# Fitting a helical minibinder to a Toprim domain

A protein surface that mixes arginines and lysines with exposed hydrocarbon poses an awkward chemical problem: a binder must cover it without leaving charged groups stripped of water and without partners. The target here, a Toprim domain-containing protein from Nitrososphaerota, presents such a surface to a 65-residue minibinder that meets it with two helices.

Target sequence: MLVTEQEIQEIKKFVLQLNSMKDSIVAVEGKRDASALKRLGFSGEVIEFHRFGGIVNFADYVSRYEKIIILFDRDRKGRYLTGKTIQLLQRRTKIDLSFKRKLTSITNGKIRFTEQLICYESYLV

Starting binder: GEEERQIGEQRANTLLDLILIVIEDTAEDAERGEDDEEAGREIFSIAISFIPLYLENIAIIIKNQ

Folding the sequences together gives this model.
Amino acid sequence: MLVTEQEIQEIKKFVLQLNSMKDSIVAVEGKRDASALKRLGFSGEVIEFHRFGGIVNFADYVSRYEKIIILFDRDRKGRYLTGKTIQLLQRRTKIDLSFKRKLTSITNGKIRFTEQLICYESYLV
Amino acid sequence: GEEERQIGEQRANTLLDLILIVIEDTAEDAERGEDDEEAGREIFSIAISFIPLYLENIAIIIKNQ
């Protein structure tokens, strides 16, 4: 994967912006996604959808937060989960897709699965 | 009031973001030679499924201008 200096700087900015969010939780699909974000320097709370017994239990847990930042994968399942999360939670908490959109823009669509962010780790030290 | 208008705007912006994500993903799928018919159906399905919710939020915005 080709990685430009501009892209590295934008990823650093992305992580700083994500770390600045208060009263929010970042939602990912699984363990590898969460690990990738942590290894890039994200220090906030990450919740893994797959650790819950379904979308209702997931929604009940995350509804305690003022804002939910969705970083599900860019595939059919990730889109389905994003839509269902909005359907269940839009009246109970704020849902933020802006970081997901930023990530696609920064990476020119090269990252389809959140866990693939690990490819940037060595550039951020 | 202003608080209700801001809530409506936030919700409407989230729906717009979802639509844009689906469009971007669909364009990339087409570029890879994946099934364009299914991709187009997905965009349409997303838009239709959220139209009532979008209109509800637009009504909140208008009522509180």

All structures and outcomes here are computed rather than measured, with effects on binding predicted by evaluating modelled interfaces. Each mutant carries one change to the binder and is compared with the template, meaning the best design so far.

## Around the rim and along the first helix

Changing arginine 32 to phenylalanine leaves predicted binding about the same. Late in the first helix, the binder's arginine lies against the target's Arg112, putting like charges close together. Phenylalanine keeps the contact without the charge, so that repulsion probably costs little. The starting design remains the template.

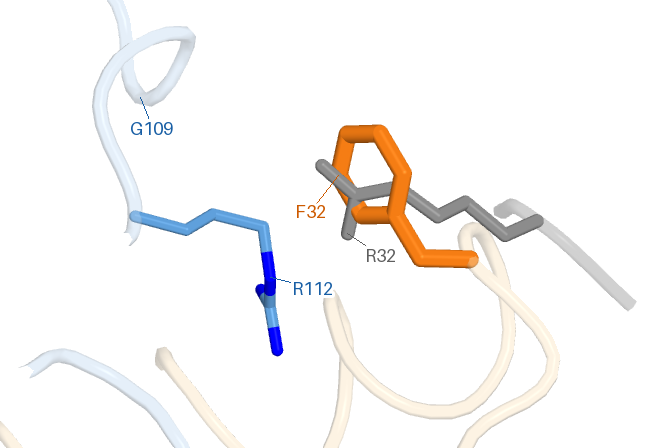
Arginine 32 to phenylalanine, with the old side chain gray, the new one orange, and target residues Gly109 and Arg112 blue. The close-ups each come from a single predicted structure, whose polar contacts are dashed; the text counts only contacts that most of the models share.

Leucine 53 to glutamine, in the second helix, also ranks level with the template. Leucine rests against the target's Gln90, whereas glutamine hydrogen bonds to it. The two interactions appear to be a fair trade, and leucine stays.

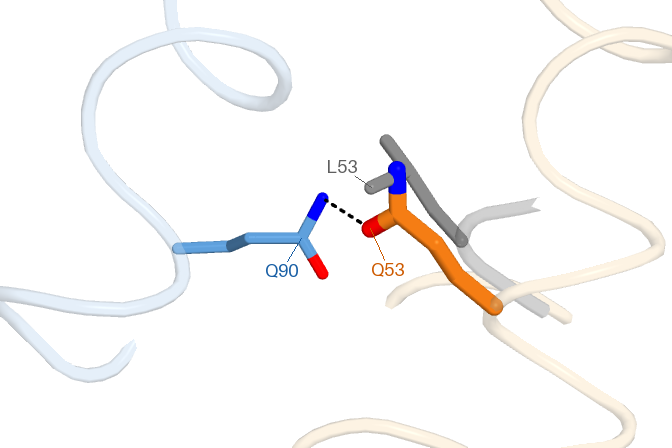
Leucine 53 to glutamine beside the target's Gln90.

With isoleucine 21 to glutamine, computed binding goes down. This first-helix isoleucine nestles against the target's Leu97, Lys100 and Arg101, whose side chains all offer stretches of hydrocarbon. A polar amide plausibly suits them less well, but the mutant cannot be placed reliably on the target, so its contacts are unknown.

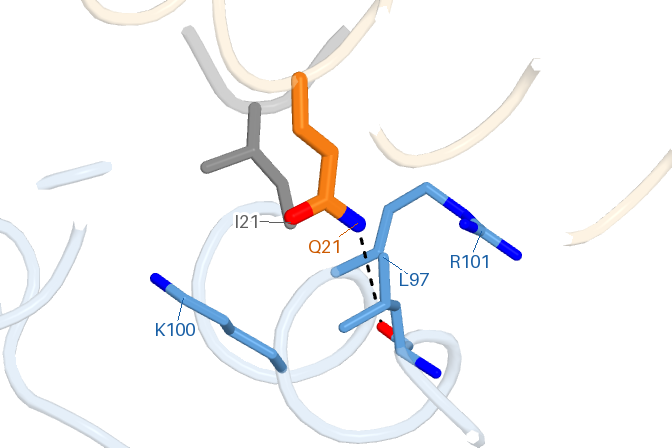
Isoleucine 21 to glutamine with target residues Leu97, Lys100 and Arg101.

Isoleucine 48 to leucine makes no appreciable difference to the ranking. Neither side chain consistently reaches the target from this second-helix position, and the change is not kept.

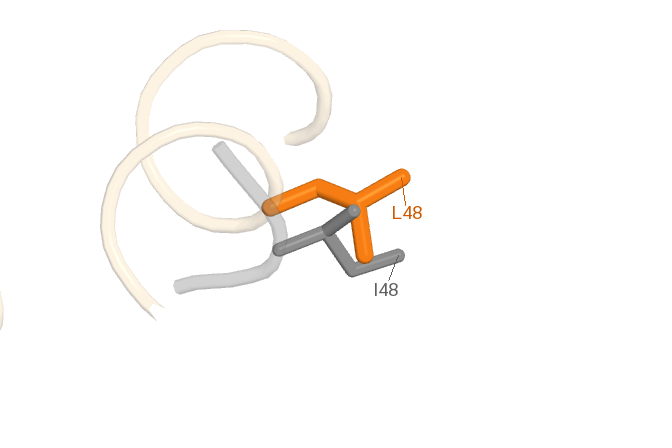
Isoleucine 48 to leucine, with no target residue near enough to draw.

Predicted affinity holds steady with glutamine 10 to leucine. Early in the first helix, glutamine touches the target's Lys94 and hydrogen bonds to the backbone of its Ile95. Leucine keeps only the lysine contact, while the binder's Ile43 newly meets the target's Arg76.

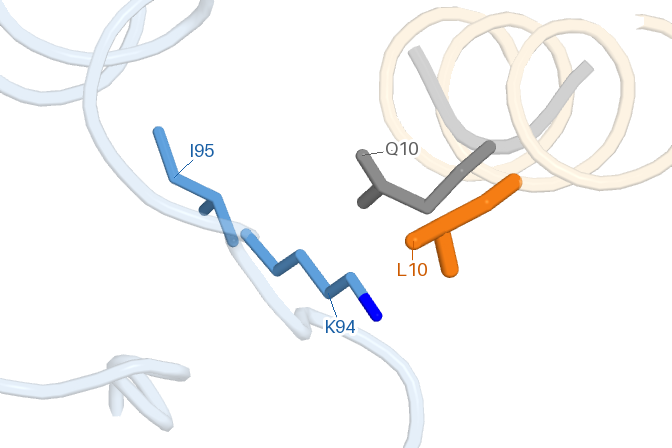
Glutamine 10 to leucine near target residues Lys94 and Ile95.

The mutant with glutamine 10 to serine ranks alongside the template too. The short serine loses both of glutamine's contacts, while binder residues Leu18 and Ile43 gain contact with target residues Thr82 and Arg76, respectively. Gln10 stays, although both mutants suggest that its hydrogen bond is dispensable.

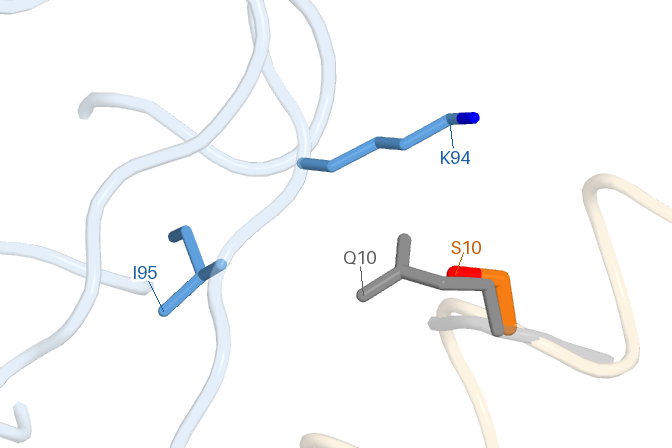
Glutamine 10 to serine near target residues Lys94 and Ile95.

Glutamate 56 to aspartate leaves computed binding essentially unchanged. Shortening this second-helix acid breaks its salt bridge to the target's Arg91, and the binder's Ile43 again picks up the target's Arg76. The bridge may be worth little because water competes for both charges. The template is still the starting design.

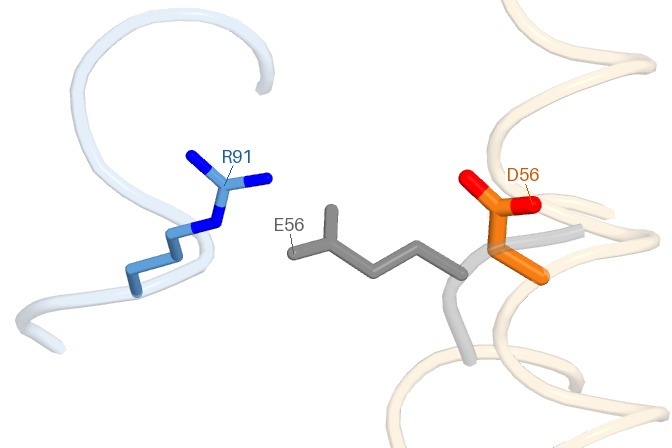
Glutamate 56 to aspartate with the target's Arg91.

## The target helix from Arg79 to Gln90, and the binder's loop

With leucine 18 to tyrosine, predicted affinity rises sharply. From the middle of the first helix, leucine contacts only the target's Ile86. Tyrosine spreads across Thr82, Gly83 and Ile86 of the target and hydrogen bonds to the backbone of its Arg79. Glycine leaves a helix surface open, so the likely explanation is that the ring fills this space while the hydroxyl anchors it.

Elsewhere, the binder's Val22 gains contact with the target's Arg79, and its Gln10 leaves the target's Lys94. This mutant becomes the template.

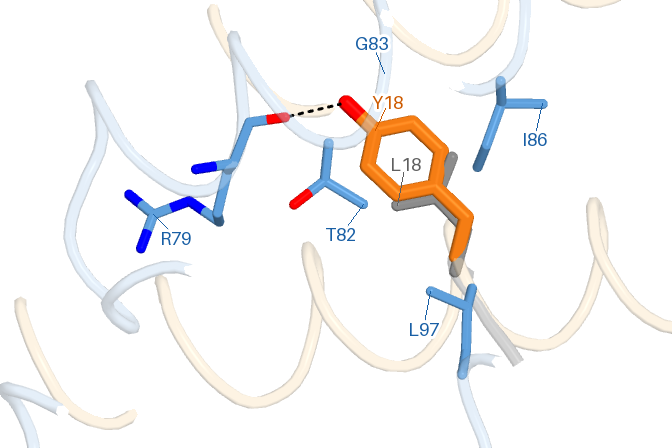
Leucine 18 to tyrosine among target residues Arg79, Thr82, Gly83, Ile86 and Leu97.

Leucine 53 to isoleucine is predicted to bind about as well as the new template. Leucine now touches both Gln87 and Gln90 of the target, and its isomer does the same. A salt bridge from the binder's Glu42 to the target's Arg76 disappears without evident cost. Leucine is retained.

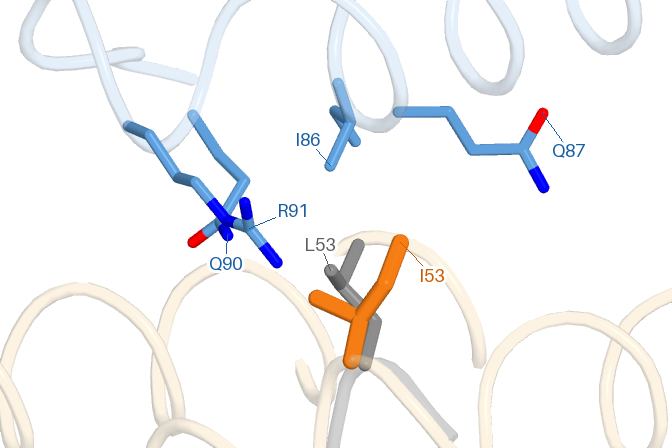
Leucine 53 to isoleucine facing target residues Ile86, Gln87, Gln90 and Arg91.

Changing glutamate 34 to glutamine has no clear effect on rank. In the loop between the binder's helices, glutamate pairs with the target's Arg112, whereas the neutral amide finds no lasting partner. This salt bridge also seems expendable, though the template keeps it.

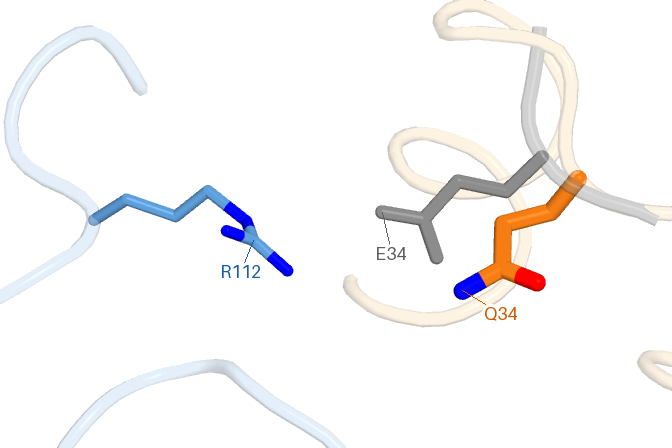
Glutamate 34 to glutamine near the target's Arg112.

Leucine 53 to threonine ranks lower. Where leucine lies against the target's Gln87 and Gln90, the smaller, more polar threonine only grazes Gln90. It probably lacks the reach to cover this part of the helix.

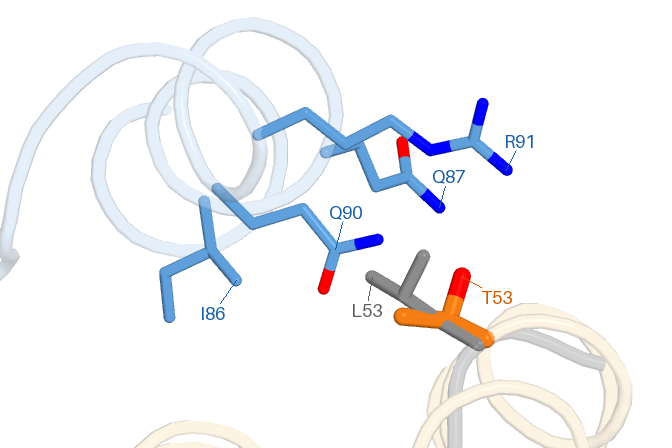
Leucine 53 to threonine facing target residues Ile86, Gln87, Gln90 and Arg91.

Predicted affinity also falls with leucine 53 to asparagine, which keeps contact with the target's Gln90 but loses its Gln87. Short polar residues seem to supply neither the hydrocarbon of leucine and isoleucine nor the reach of glutamine, which is tolerated on the starting design. Leu53 stays.

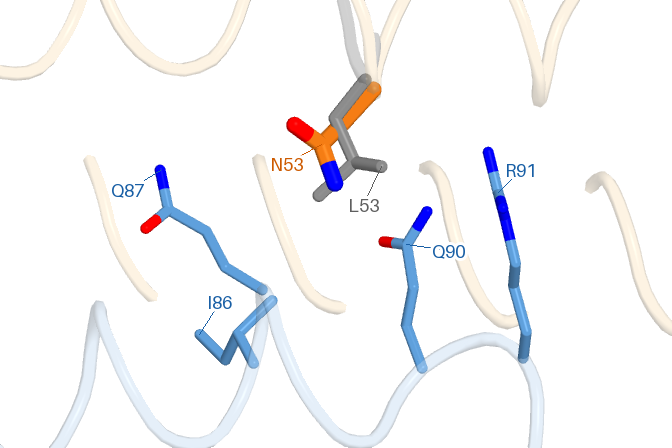
Leucine 53 to asparagine facing target residues Ile86, Gln87, Gln90 and Arg91.

Leucine 15 to tyrosine is predicted to bind better. One turn from the binder's Tyr18, leucine only brushes the target's Ile86 and Gln90, while tyrosine settles against both. The larger ring probably closes a gap.

Neighbours shift as well. The binder's Thr14 trades the target's Leu97 for Ile86 and Gln90, and its Val22 leaves the target's Arg79. The binder's Arg11 loses a hydrogen bond to the target's Gln90 backbone and approaches the like-charged Arg91. Tyr15 joins Tyr18 in the template.

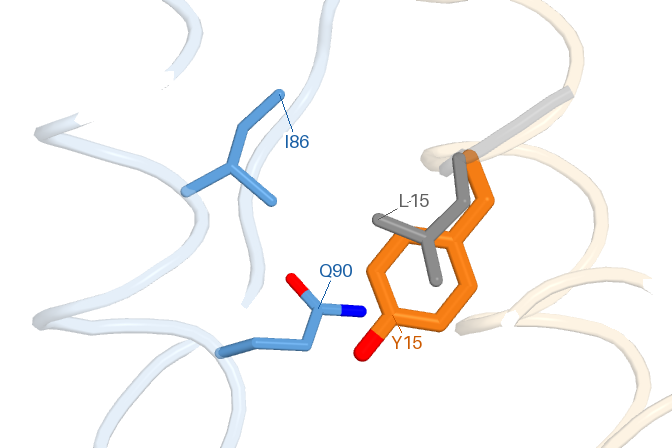
Leucine 15 to tyrosine beside target residues Ile86 and Gln90.

## The target stretch from Gln90 to Arg101

Isoleucine 21 to tryptophan is predicted to bind worse. Isoleucine here contacts the target's Arg79, Leu97, Lys100 and Arg101, whereas tryptophan gives up Leu97 and Arg101 and adds Thr82. The binder's Thr14 loses its hydrogen bond to the target's Ile95, and its Asp17 fits less closely, while its Tyr18, Val22 and Asp25 gain interactions. Together with the glutamine result, this suggests that the site suits a hydrophobic residue of moderate size. Ile21 stays.

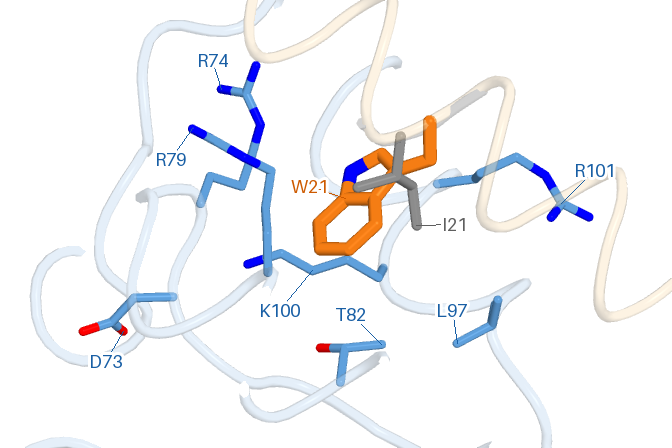
Isoleucine 21 to tryptophan among target residues including Arg79, Thr82, Leu97, Lys100 and Arg101.

Aspartate 17 to tyrosine ranks about even and is not carried forward. Both first-helix side chains lie against the target's Leu97 and Arg101, but tyrosine exchanges the Arg101 salt bridge for contact with Ser98. Added surface may offset the lost charge pair, although contacts also shift elsewhere.

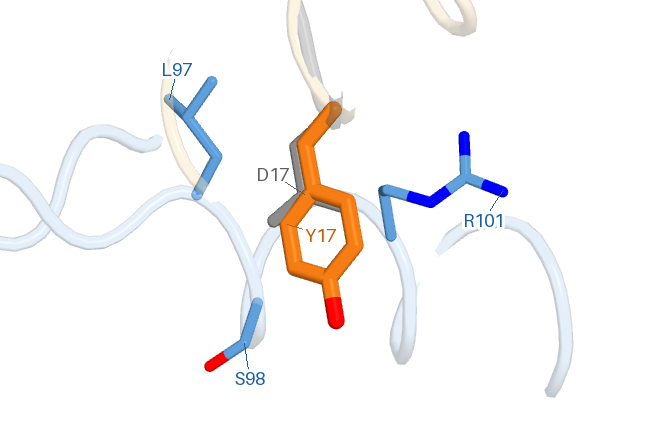
Aspartate 17 to tyrosine with target residues Leu97, Ser98 and Arg101.

Computed binding stays about level with arginine 11 to histidine. Early in the first helix, arginine touches the target's Gln90 and sits near its positive Arg91. Histidine removes that pairing of like charges and hydrogen bonds to the Gln90 backbone. These contacts do not explain the lack of benefit, and Arg11 remains.

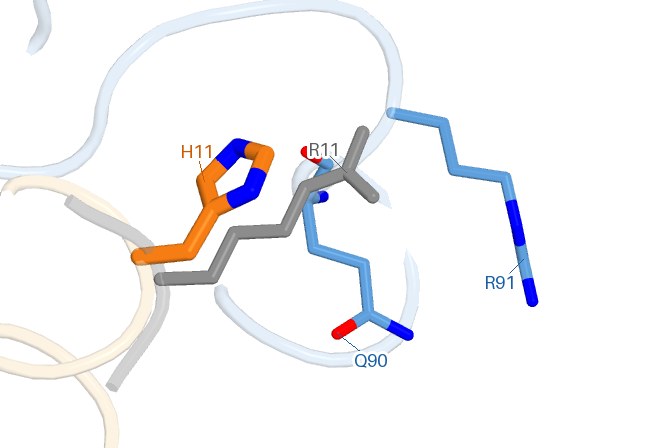
Arginine 11 to histidine near target residues Gln90 and Arg91.

## The target's arginine cluster

Glutamate 28 to valine leaves predicted affinity much as it is. This first-helix position gives up a salt bridge to the target's Arg74 and instead leans on its Arg112. With other contacts both appearing and vanishing, the effects may cancel. The template is unchanged.

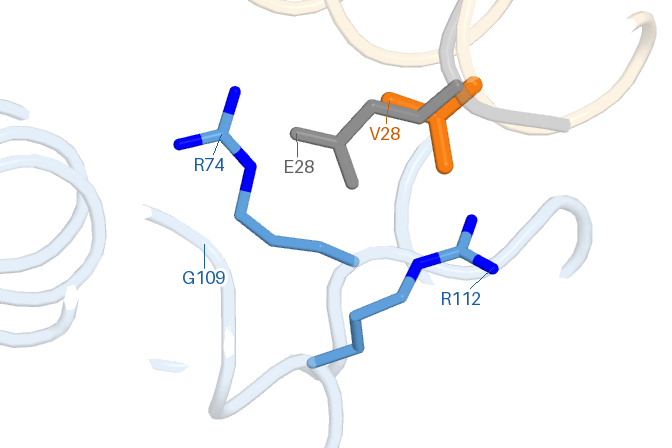
Glutamate 28 to valine with target residues Arg74, Gly109 and Arg112.

With glycine 40 to aspartate, computed binding goes up. Glycine offers the target no persistent contact from the second helix, but aspartate lies against the target's Arg76 and forms salt bridges to both Arg76 and Arg79. Placing an acid where there was no side chain plausibly helps balance their concentrated positive charge.

Among other shifts, binder residues Asp25 and Asp29 gain bridges to the target's Arg79 and Arg76, respectively, while the binder's Glu42 loses its bridge to Arg79. Asp40 enters the template.

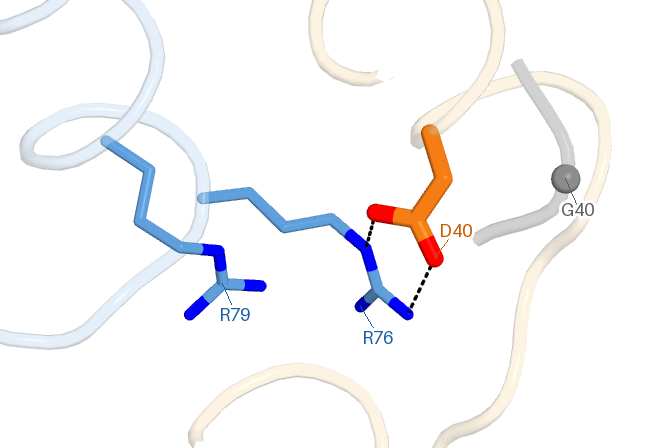
Glycine 40 to aspartate beside target residues Arg76 and Arg79, with the old binder overlaid on the new pose.

Aspartate 25 to glutamate ranks about the same, so aspartate stays. From the first helix, either acid contacts and forms salt bridges with the target's Arg74 and Arg79. The longer glutamate also reaches the target's Lys100, but its greater flexibility may offset the extra bridge.

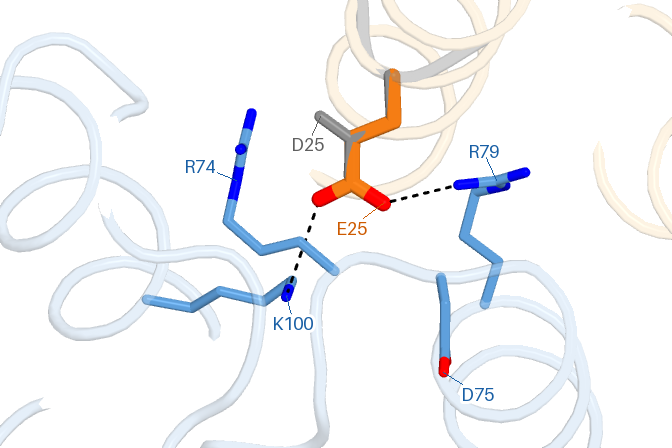
Aspartate 25 to glutamate among target residues Arg74, Asp75, Arg79 and Lys100.

## The whole interface

The best design combines leucine 18 to tyrosine, leucine 15 to tyrosine and glycine 40 to aspartate. It is predicted to bind far better than the start, and its interface is modelled with confidence.

Final binder: GEEERQIGEQRANTYLDYILIVIEDTAEDAERGEDDEEADREIFSIAISFIPLYLENIAIIIKNQ

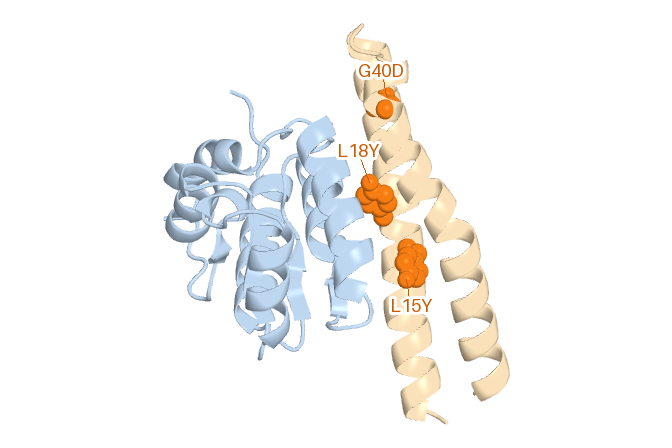
The final complex, with the target pale blue, the binder pale orange and side chains that differ from the start as orange spheres.

The predictions favor a binder that covers the target helix around Gly83 and Ile86 with aromatic rings. Tyrosine at binder position 18 brings the largest gain, combining broad contact with a hydrogen bond to the target backbone, and tyrosine at 15 extends the coverage to the target's Gln90. They also favor a medium-sized hydrophobic residue at 21, such as isoleucine, and an acid at 40 facing the target's Arg76 and Arg79.

Binder positions 10, 11, 17, 28, 32, 34 and 56 tolerate the changes tried, so an individual salt bridge or hydrogen bond is a poor guide to predicted affinity. The choices to avoid are a polar amide or a very bulky ring at 21, and short polar side chains at 53.